# Mutating a nanobody against a DUF3617 domain-containing protein

The target, a DUF3617 domain-containing protein from Pseudomonadota: MNKKLAALLALTLLGTAHAQSGLKAGLWENRTVRMMVDGKDMTAAMRDAAELRKQQIAKLPPAQRQQAEAALARQGGDPLSRRVCISAEMAARQQPMVPRPPRAECEPPKFKRDGQRTTFELSCTQEGGKLSGKGEIVTTADLITTRLETRSSDGAGQAHTLLAETQMKYLGSDCGGIKPLEAPAQPASAAAATSRSPRKPAPAK

The starting nanobody (the binder), numbered sequentially along its chain: DVQLQESGGGLVQAGGSLRLSCAASGSTNRIPLMGWWRQAPGKEREFVARIDLLGDADLADSVKGRFTISIDSAENTLALQMNRLKPEDTAVYYCFALSLFSYWGQGTQVTVSS

Co-folded model of the target and the binder:
């Protein structure tokens, strides 16, 4: 084999593997660009409500203000932006991060990948009704954009539609004090635990 | 993630009043719509009232004129004022919040005796 050919192939493989790296470990800023509920754009209203809340808190006596500021921080701070730390484990999965409803039974999500674009479908049954969703994730080097549409029924003949558009922008490898997101349970983890290794009681999570 | 906790349920005579409260915790700054649903024994959950961040409120026809929904944005607390209660209002009342997904409280019992 020609050494130049081998070197070119090795460089090509390294280049393509590096270019296929998507979600990086580290700190990201996830910004909500648009939030629609039942066809109404709530984005400005969410921003305005947060500002009003800050103004109301600023008028409180110092002790009450301190408590309210701590409560606001626990509520997520900015309603349209948050910082998210992605662990090395989550990044190594190279899997789309699809939001999943808590306390719901979902069919396995359907994915279709076309280069940097991934489309997905969700179908879930939850207490009080059904949820269906579809979306699109576009991943580039330092930016991940997501569009999610959901339709949920509340079991009372009411249905709600939601459209969320977000941009997640890479800020760097250092998360500061922000705790990494928990990786979702792997679908095959129970099967792997039963088939191969000596098992211990489920570890504390 | 959002957690909802209802309070204010109880036993009341027909014609009486109750005020339900729902305290939201967790990532509550991203909730554009909240409301109340109820479930009588053996029935599906039914809509009672909702309110959004634009201040638009909607109530089921069966409770219009008797119930009022409000939200205290400083305390992030949803309330349902229930007046002129009837035995048919007897149910478990659930707080509901719509964000990226739907979130439900564990419910509070309201019993209206004749």
């Amino acid at each position: 084999m020609n050494k130049k050919l081998a070197a070119l192939l090795a460089l090509t493989l390294l280049g393509t593997a590096h270019a296929q790296s998507g979600l990086k470990a580290g700190l990201w800023e996830n910004r909500t660009v648009r939030m629609m509920v039942d066809g109404k754009d709530m984005t400005a209203a969410m921003r305005d409500a947060a500002e009003l809340r800050k103004q109301q808190i600023a008028k409180l006596p110092p002790a009450q203000r301190q408590q309210a500021e701590a409560a606001l921080a626990r509520q997520g701070g900015d309603p349209l932006s948050r910082r998210v730390c992605i662990s090395a484990e989550m990044a190594a999965r190279q899997q789309p991060m699809v939001p999943r409803p808590p306390r719901a039974e979902c069919e396995p999500p359907k994915f279709k990948r076309d280069g940097q674009r991934t489309t997905f479908e969700l179908s879930c049954t939850q207490e009080g009704g059904k949820l269906s969703g579809k979306g699109e994730i576009v991943t580039t080097a330092d930016l991940i954009t997501t569009r999610l549409e959901t339709r949920s029924s509340d079991g009372a003949g009411q249905a709600h539609t939601l459209l969320a558009e977000t941009q997640m922008k890479y800020l760097g490898s250092d998360c500061g004090g922000i705790k990494p997101l928990e990786a979702p349970a792997q679908p095959a983890s129970a099967a792997a635990a039963t088939s191969r290794s000596p098992r211990k009681p489920a570890p504390a999570k | 993630d959002v957690q909802l906790q209802e309070s204010g349920g109880g036993l009341v005579q027909a014609g009486g009043s109750l005020r339900l409260s729902c305290a939201a915790s967790g990532s509550t700054n991203r909730i554009p719509l909240m409301g109340w649903w109820r479930q009588a024994p053996g029935k599906e959950r039914e809509f009672v009232a909702r309110i959004d961040l634009l201040g638009d409120a909607d109530l089921a026809d069966s409770v219009k004129g008797r119930f009022t929904i409000s939200i205290d944005s400083a305390e992030n607390t949803l309330a349902l004022q229930m007046n002129r209660l009837k035995p048919e209002d007897t149910a478990v009342y659930y707080c509901f919040a719509l964000s990226l997904f739907s979130y439900w409280g564990q419910g509070t019992q309201v019993t209206v005796s004749s």

All structures and changes in binding described here were computed, and none was measured.

Step 1. D52G removed a CDR2 aspartate that formed a salt bridge with target Lys40 and lay against target Met42. Computed binding went down, and the starting design remained the current lead. Glycine held no steady contact, so losing the charge pair and the packing probably explained the drop.

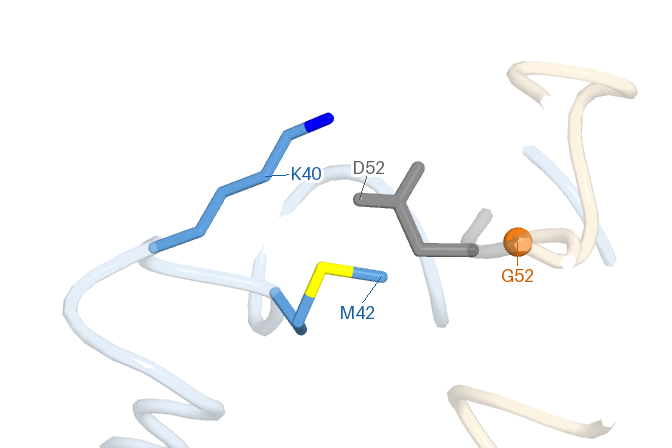
D52G beside target Lys40 and Met42, with the old side chain gray, the new one orange and target residues blue. Throughout, dashed lines are the polar contacts of just the one model drawn; the description keeps to bonds found in a majority of the models.

Step 2. S102K replaced a CDR3 serine that only grazed target Gln126 and Ser152. The mutant was predicted to bind more tightly and became the current lead. Lys102 hydrogen-bonded to the backbone of target Gly128 and Ser153, lay against target Asp154, and bonded through its own backbone to target Gln126. Its long, positive side chain seemed well suited to these polar loops.

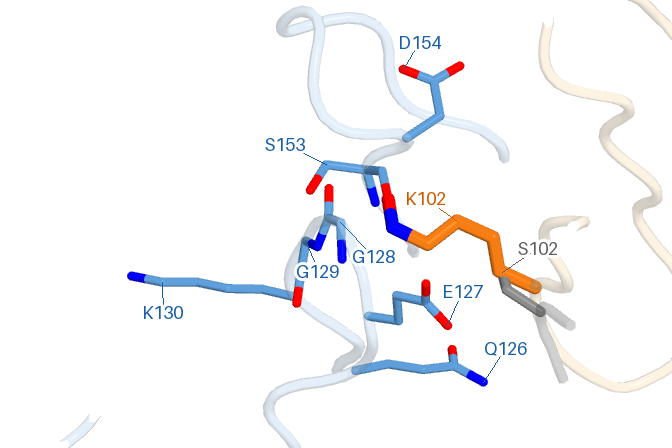
S102K with target Gln126, Gly128, Ser153 and Asp154.

Step 3. P32A+D52E+S99T+F101V touched all three CDRs. Pro32 had contacted target Val37 and Met42, Asp52 target Lys40 and Met42, Ser99 target Leu162 (faintly), and Phe101 target Pro99, Arg100, Pro101 and Leu131. The combination was predicted to weaken binding and was dropped. The binder shifted, and although Glu52 kept the salt bridge, Ala32 met only target Met35 and Val101 only target Pro101. Reduced hydrophobic packing was a plausible cause.

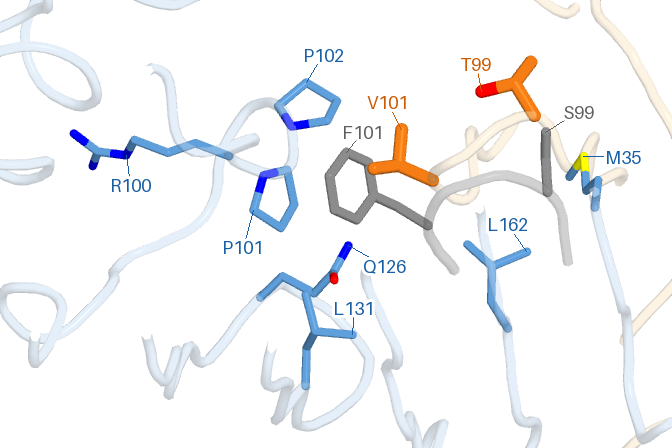
F101V and S99T with target Pro101, Leu131 and Leu162.

Step 4. In R50Y+D56Y+L100I+F101W, the outgoing Arg50 had brushed target Gln158, Asp56 had paired with target Lys40, Leu100 had touched target Pro99 and Leu148, and Phe101 had covered the target's Pro99 to Pro101 stretch and Leu131. Computed binding fell sharply, and the set was discarded. No reliable binding arrangement emerged, so there were no contacts to explain the loss.

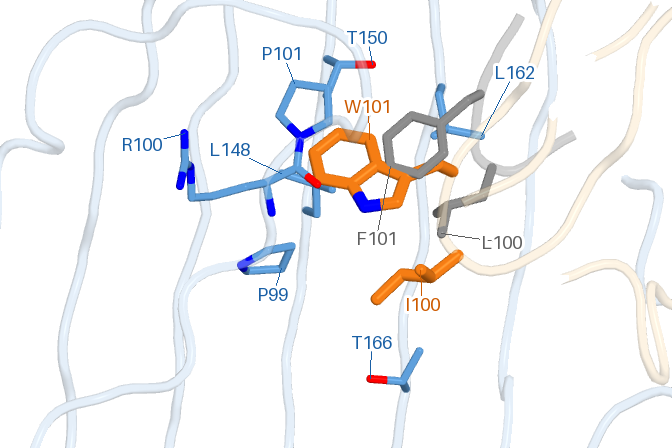
F101W and L100I with target Pro99, Arg100, Pro101 and Leu148.

Step 5. R30Y exchanged a CDR1 arginine that rested against Met46 in a target helix. This was a poorer predicted binder and was set aside. Tyr30 reached target Met46, Ala49, Ala50 and Pro79, so the broader contact did not account for the result.

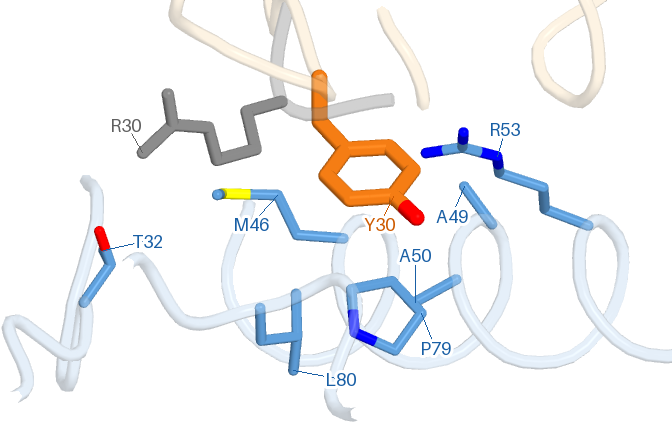
R30Y with target Met46, Ala49, Ala50 and Pro79.

Step 6. R30P replaced the same arginine, next to target Met46. Computed binding went up, making this the current lead. Pro30 sat against target Met46, Ala49 and Ala50. Tyrosine had reached those residues too, so the gain may have come from proline's compact shape or its stiffening of CDR1.

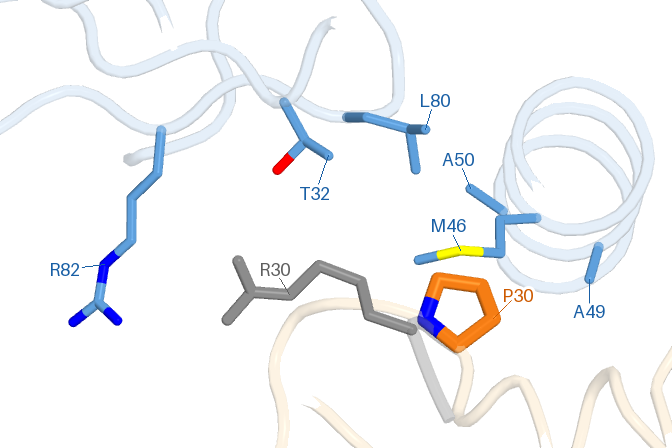
R30P with target Met46, Ala49 and Ala50.

Step 7. R50Q+L54V+D56S+S99N altered Arg50, hydrogen-bonded to target Gln158; Leu54, against target Lys40 and Met42; Asp56, paired with target Lys40; and Ser99, loosely near target Leu162. The variant was predicted to bind more weakly and was not kept. All four new residues made only glancing contacts, suggesting that the shorter CDR2 side chains gave up useful polar bonds and packing.

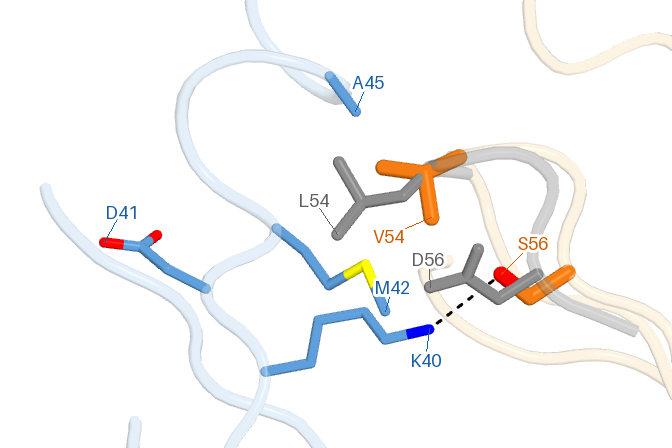
L54V and D56S with target Lys40, Met42 and Ala45.

Step 8. L33M changed a CDR1 leucine lying against target Val37 and His160. Predicted binding stayed about the same, so the current lead stood. Met33 retained only the His160 contact, and as a flexible hydrophobic residue of similar size it appeared to be an adequate substitute.

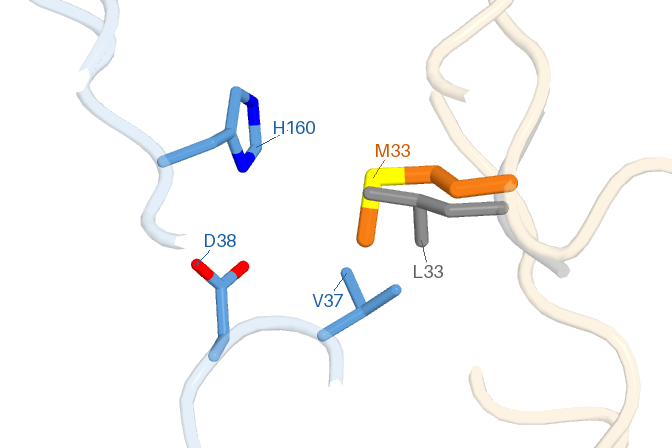
L33M with target Val37 and His160.

Step 9. N29I+L33V+S99T+F101L replaced Asn29, which hydrogen-bonded to target Thr32 and touched target Leu80, along with Leu33, beside target Val37 and His160. It also changed the lightly engaged Ser99 and Phe101, which spanned target Pro99 to Pro102 and Leu131. The result was a far poorer predicted binder and was abandoned. The binder moved, Val33 had no steady partner, and Leu101 covered less of the target's prolines. Binder Pro30 and Pro32 also lost helix contacts, so the damage may have been spread widely.

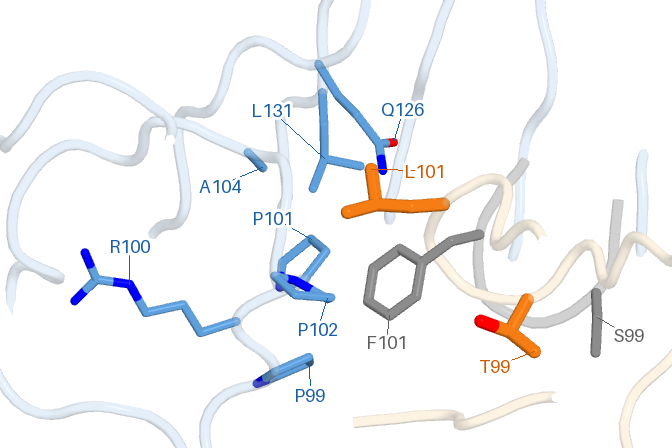
F101L and S99T with target Pro99 to Pro102, Gln126 and Leu131.

Step 10. P30S+L33I+R50N+Y103R altered Pro30, against target Met46, Ala49 and Ala50; Leu33, against target Val37 and His160; Arg50, bonded to target Gln158; and Tyr103, against target Pro102. Together they were predicted to weaken binding greatly and were not carried forward. Ser30 contacted only Met46, Ile33 lost His160, and Asn50 lost the hydrogen bond, while Arg103 still met Pro102. Several losses probably added up.

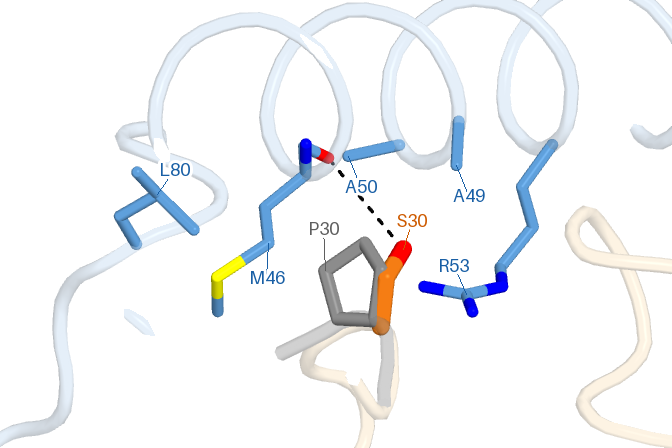
P30S with target Met46, Ala49 and Ala50.

Step 11. D58K reversed the charge of a CDR2 residue with no steady target contact. Computed binding was essentially unchanged, and the current lead stayed. Lys58 merely skimmed target Gln158, suggesting that this position was too peripheral for its charge to matter much.

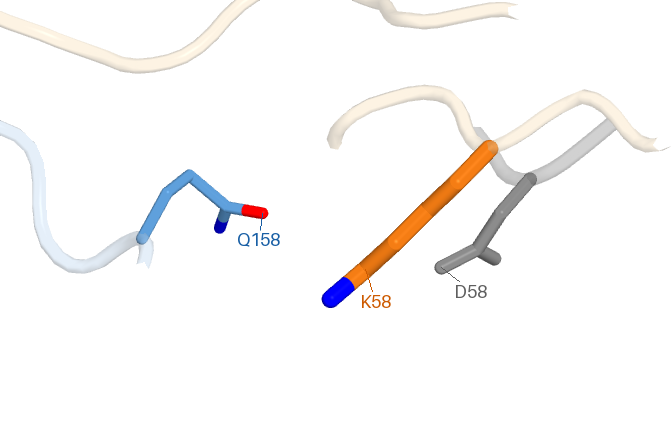
D58K near target Gln158.

Step 12. T28A trimmed a CDR1 threonine that lay against target Arg82. It made no appreciable difference to predicted binding and was not adopted. Ala28 kept the contact, so the threonine's hydroxyl and extra methyl group seemed dispensable.

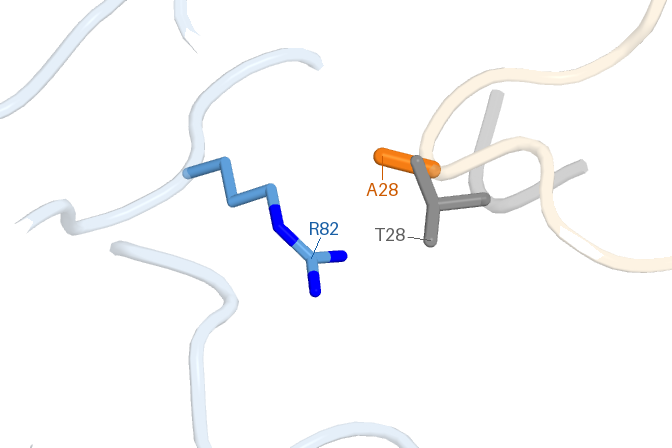
T28A beside target Arg82.

Step 13. D52P+L54G+F96I+S99V replaced Asp52 and Leu54, both engaged with target Lys40 and Met42, plus Phe96 and Ser99, which grazed target His160 and Leu162, respectively. The mutant was predicted to bind more weakly and was dropped. Pro52 only brushed Met42, Gly54 and Ile96 had no steady contacts, and binder Asp56 lost its salt bridge too. As in step 1, loosening the hold on target Lys40 was a likely contributor.

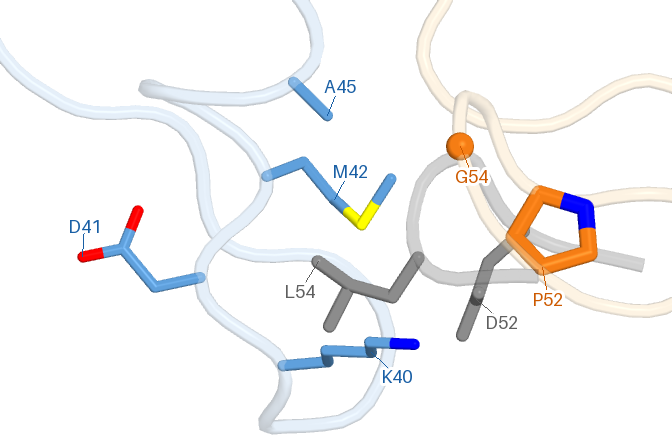
L54G and D52P with target Lys40 and Met42.

Step 14. L33F put an aromatic ring where leucine had touched target Val37 and His160. Computed binding went down steeply, and the current lead was retained. Phe33 met target Val37 and Met42 but not His160, and the binder shifted, separating its Phe47 from target Gln158. Since methionine had been tolerated, the rigid ring was probably too bulky for this space.

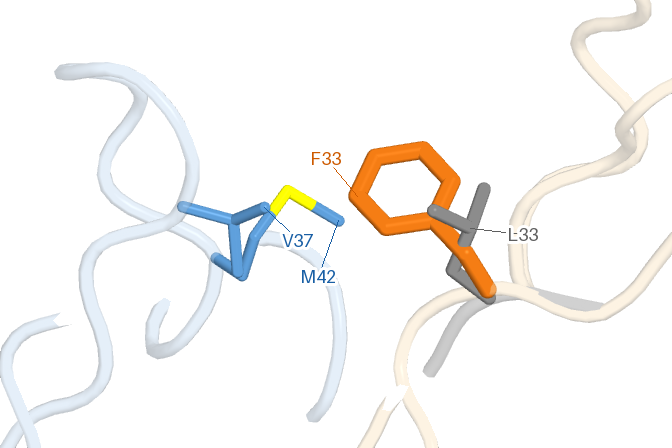
L33F with target Val37 and Met42, the old binder overlaid on the new pose.

Step 15. P32N replaced a CDR1 proline nestled against target Val37, Met42 and Met46. This variant was predicted to bind much more weakly and was discarded. Asn32 touched target Met35, Val37 and Met42, but the binder moved and its Pro30 left target Ala49 and Ala50. A polar amide likely suited this greasy patch poorly, and the loop may also have needed proline's rigidity.

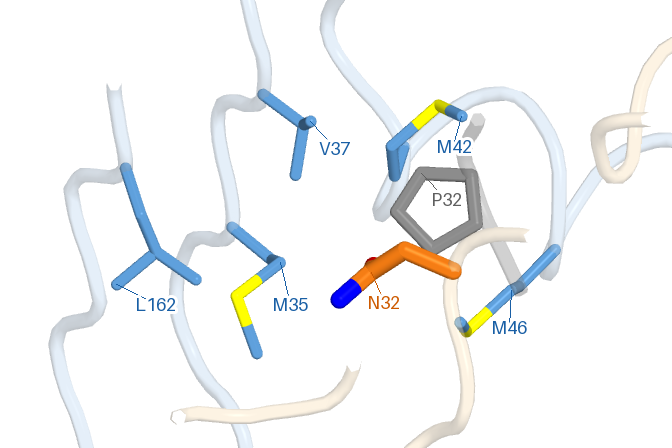
P32N with target Met35, Val37, Met42 and Met46.

Step 16. S27N+L33M+L53I+D58K changed Ser27 and Asp58, neither in steady contact, together with Leu33, against target Val37 and His160, and Leu53, against target Ala45 and Met46. The set was predicted to strengthen binding and became the current lead. Ile53 added target Met42 to its partners and Met33 kept His160, while Asn27 and Lys58 grazed target Arg82 and Gln158, respectively. Binder Trp37 also gained a hydrogen bond to target Asp154. L33M and D58K had each been neutral alone, so better helix packing by Ile53 was one plausible explanation, but its effect was never isolated.

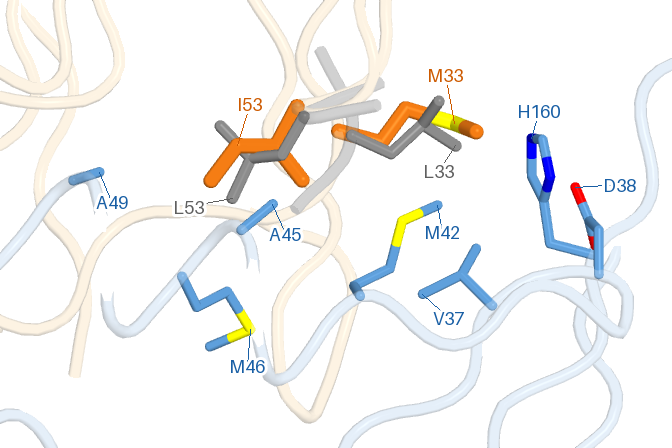
L53I and L33M with target Met42, Ala45, Met46 and His160.

Step 17. N29D+P30L+K58D+S99A altered Asn29, against target Leu80; Pro30, against target Met46, Ala49 and Ala50; and the lightly engaged Lys58 and Ser99. Computed binding declined, and the current lead held. Asp29 lost Leu80 and made only faint contacts, whereas Leu30 kept proline's partners and added target Pro79 and Leu80. As with tyrosine, wider reach at position 30 came without a gain, though the mutations could not be judged separately.

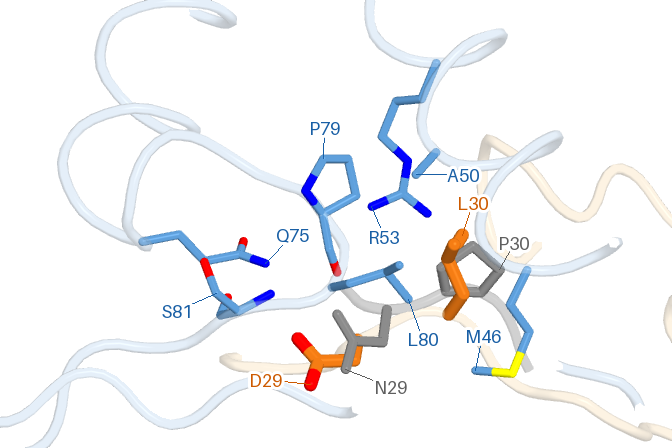
P30L and N29D with target Met46, Ala50, Pro79 and Leu80.

Step 18. S99A removed the hydroxyl from a CDR3 serine that skimmed target Met35 and Leu162. Predicted binding remained about level, and the mutation was not kept. Ala99 still brushed Leu162, suggesting that the hydroxyl contributed little.

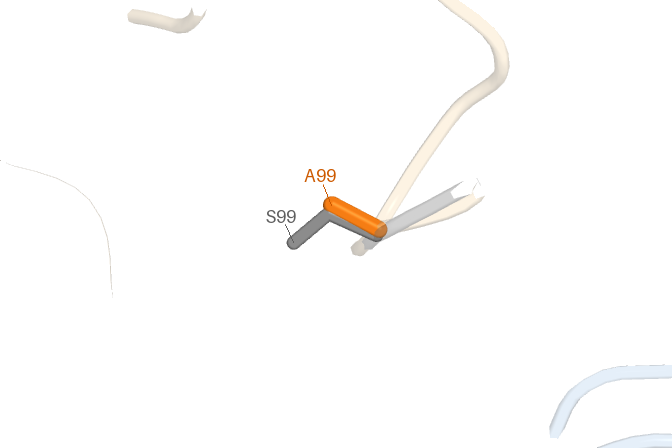
S99A, with no target residue close enough to be drawn.

The best design was the one from step 16, carrying S27N+R30P+L33M+L53I+D58K+S102K. It was a far better predicted binder than the start, with a confidently modelled interface.

Its sequence: DVQLQESGGGLVQAGGSLRLSCAASGNTNPIPMMGWWRQAPGKEREFVARIDILGDAKLADSVKGRFTISIDSAENTLALQMNRLKPEDTAVYYCFALSLFKYWGQGTQVTVSS

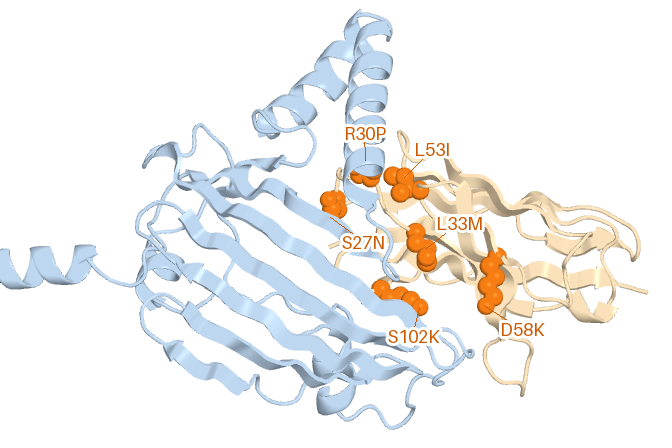
The final complex, with the target pale blue, the binder pale orange and the side chains that differ from the start as orange spheres.

Against this target, the predictions favored compact hydrophobic residues on the patch formed by target Val37 and helical Met42 to Ala50, supplied by binder Pro30, Pro32, Ile53 and Leu54. They favored leucine or methionine at binder position 33, beside target His160. Around that core, the best design paired binder Asp52 and Asp56 with target Lys40, bonded binder Arg50 to target Gln158, and formed a salt bridge between binder Lys102 and target Asp154. Binder Leu100, Phe101 and Tyr103 covered the target's proline-rich loop, although substitutions there were tried only in combinations.

Binder positions 28, 58 and 99 tolerated the single mutations tried. The predictions disfavored aromatic rings at binder positions 30 and 33, a polar amide at 32, and removal of the acid at 52. Overall, they favored side chains that fit the hydrophobic patch and preserved the charge pairs over those that simply touched more of the target.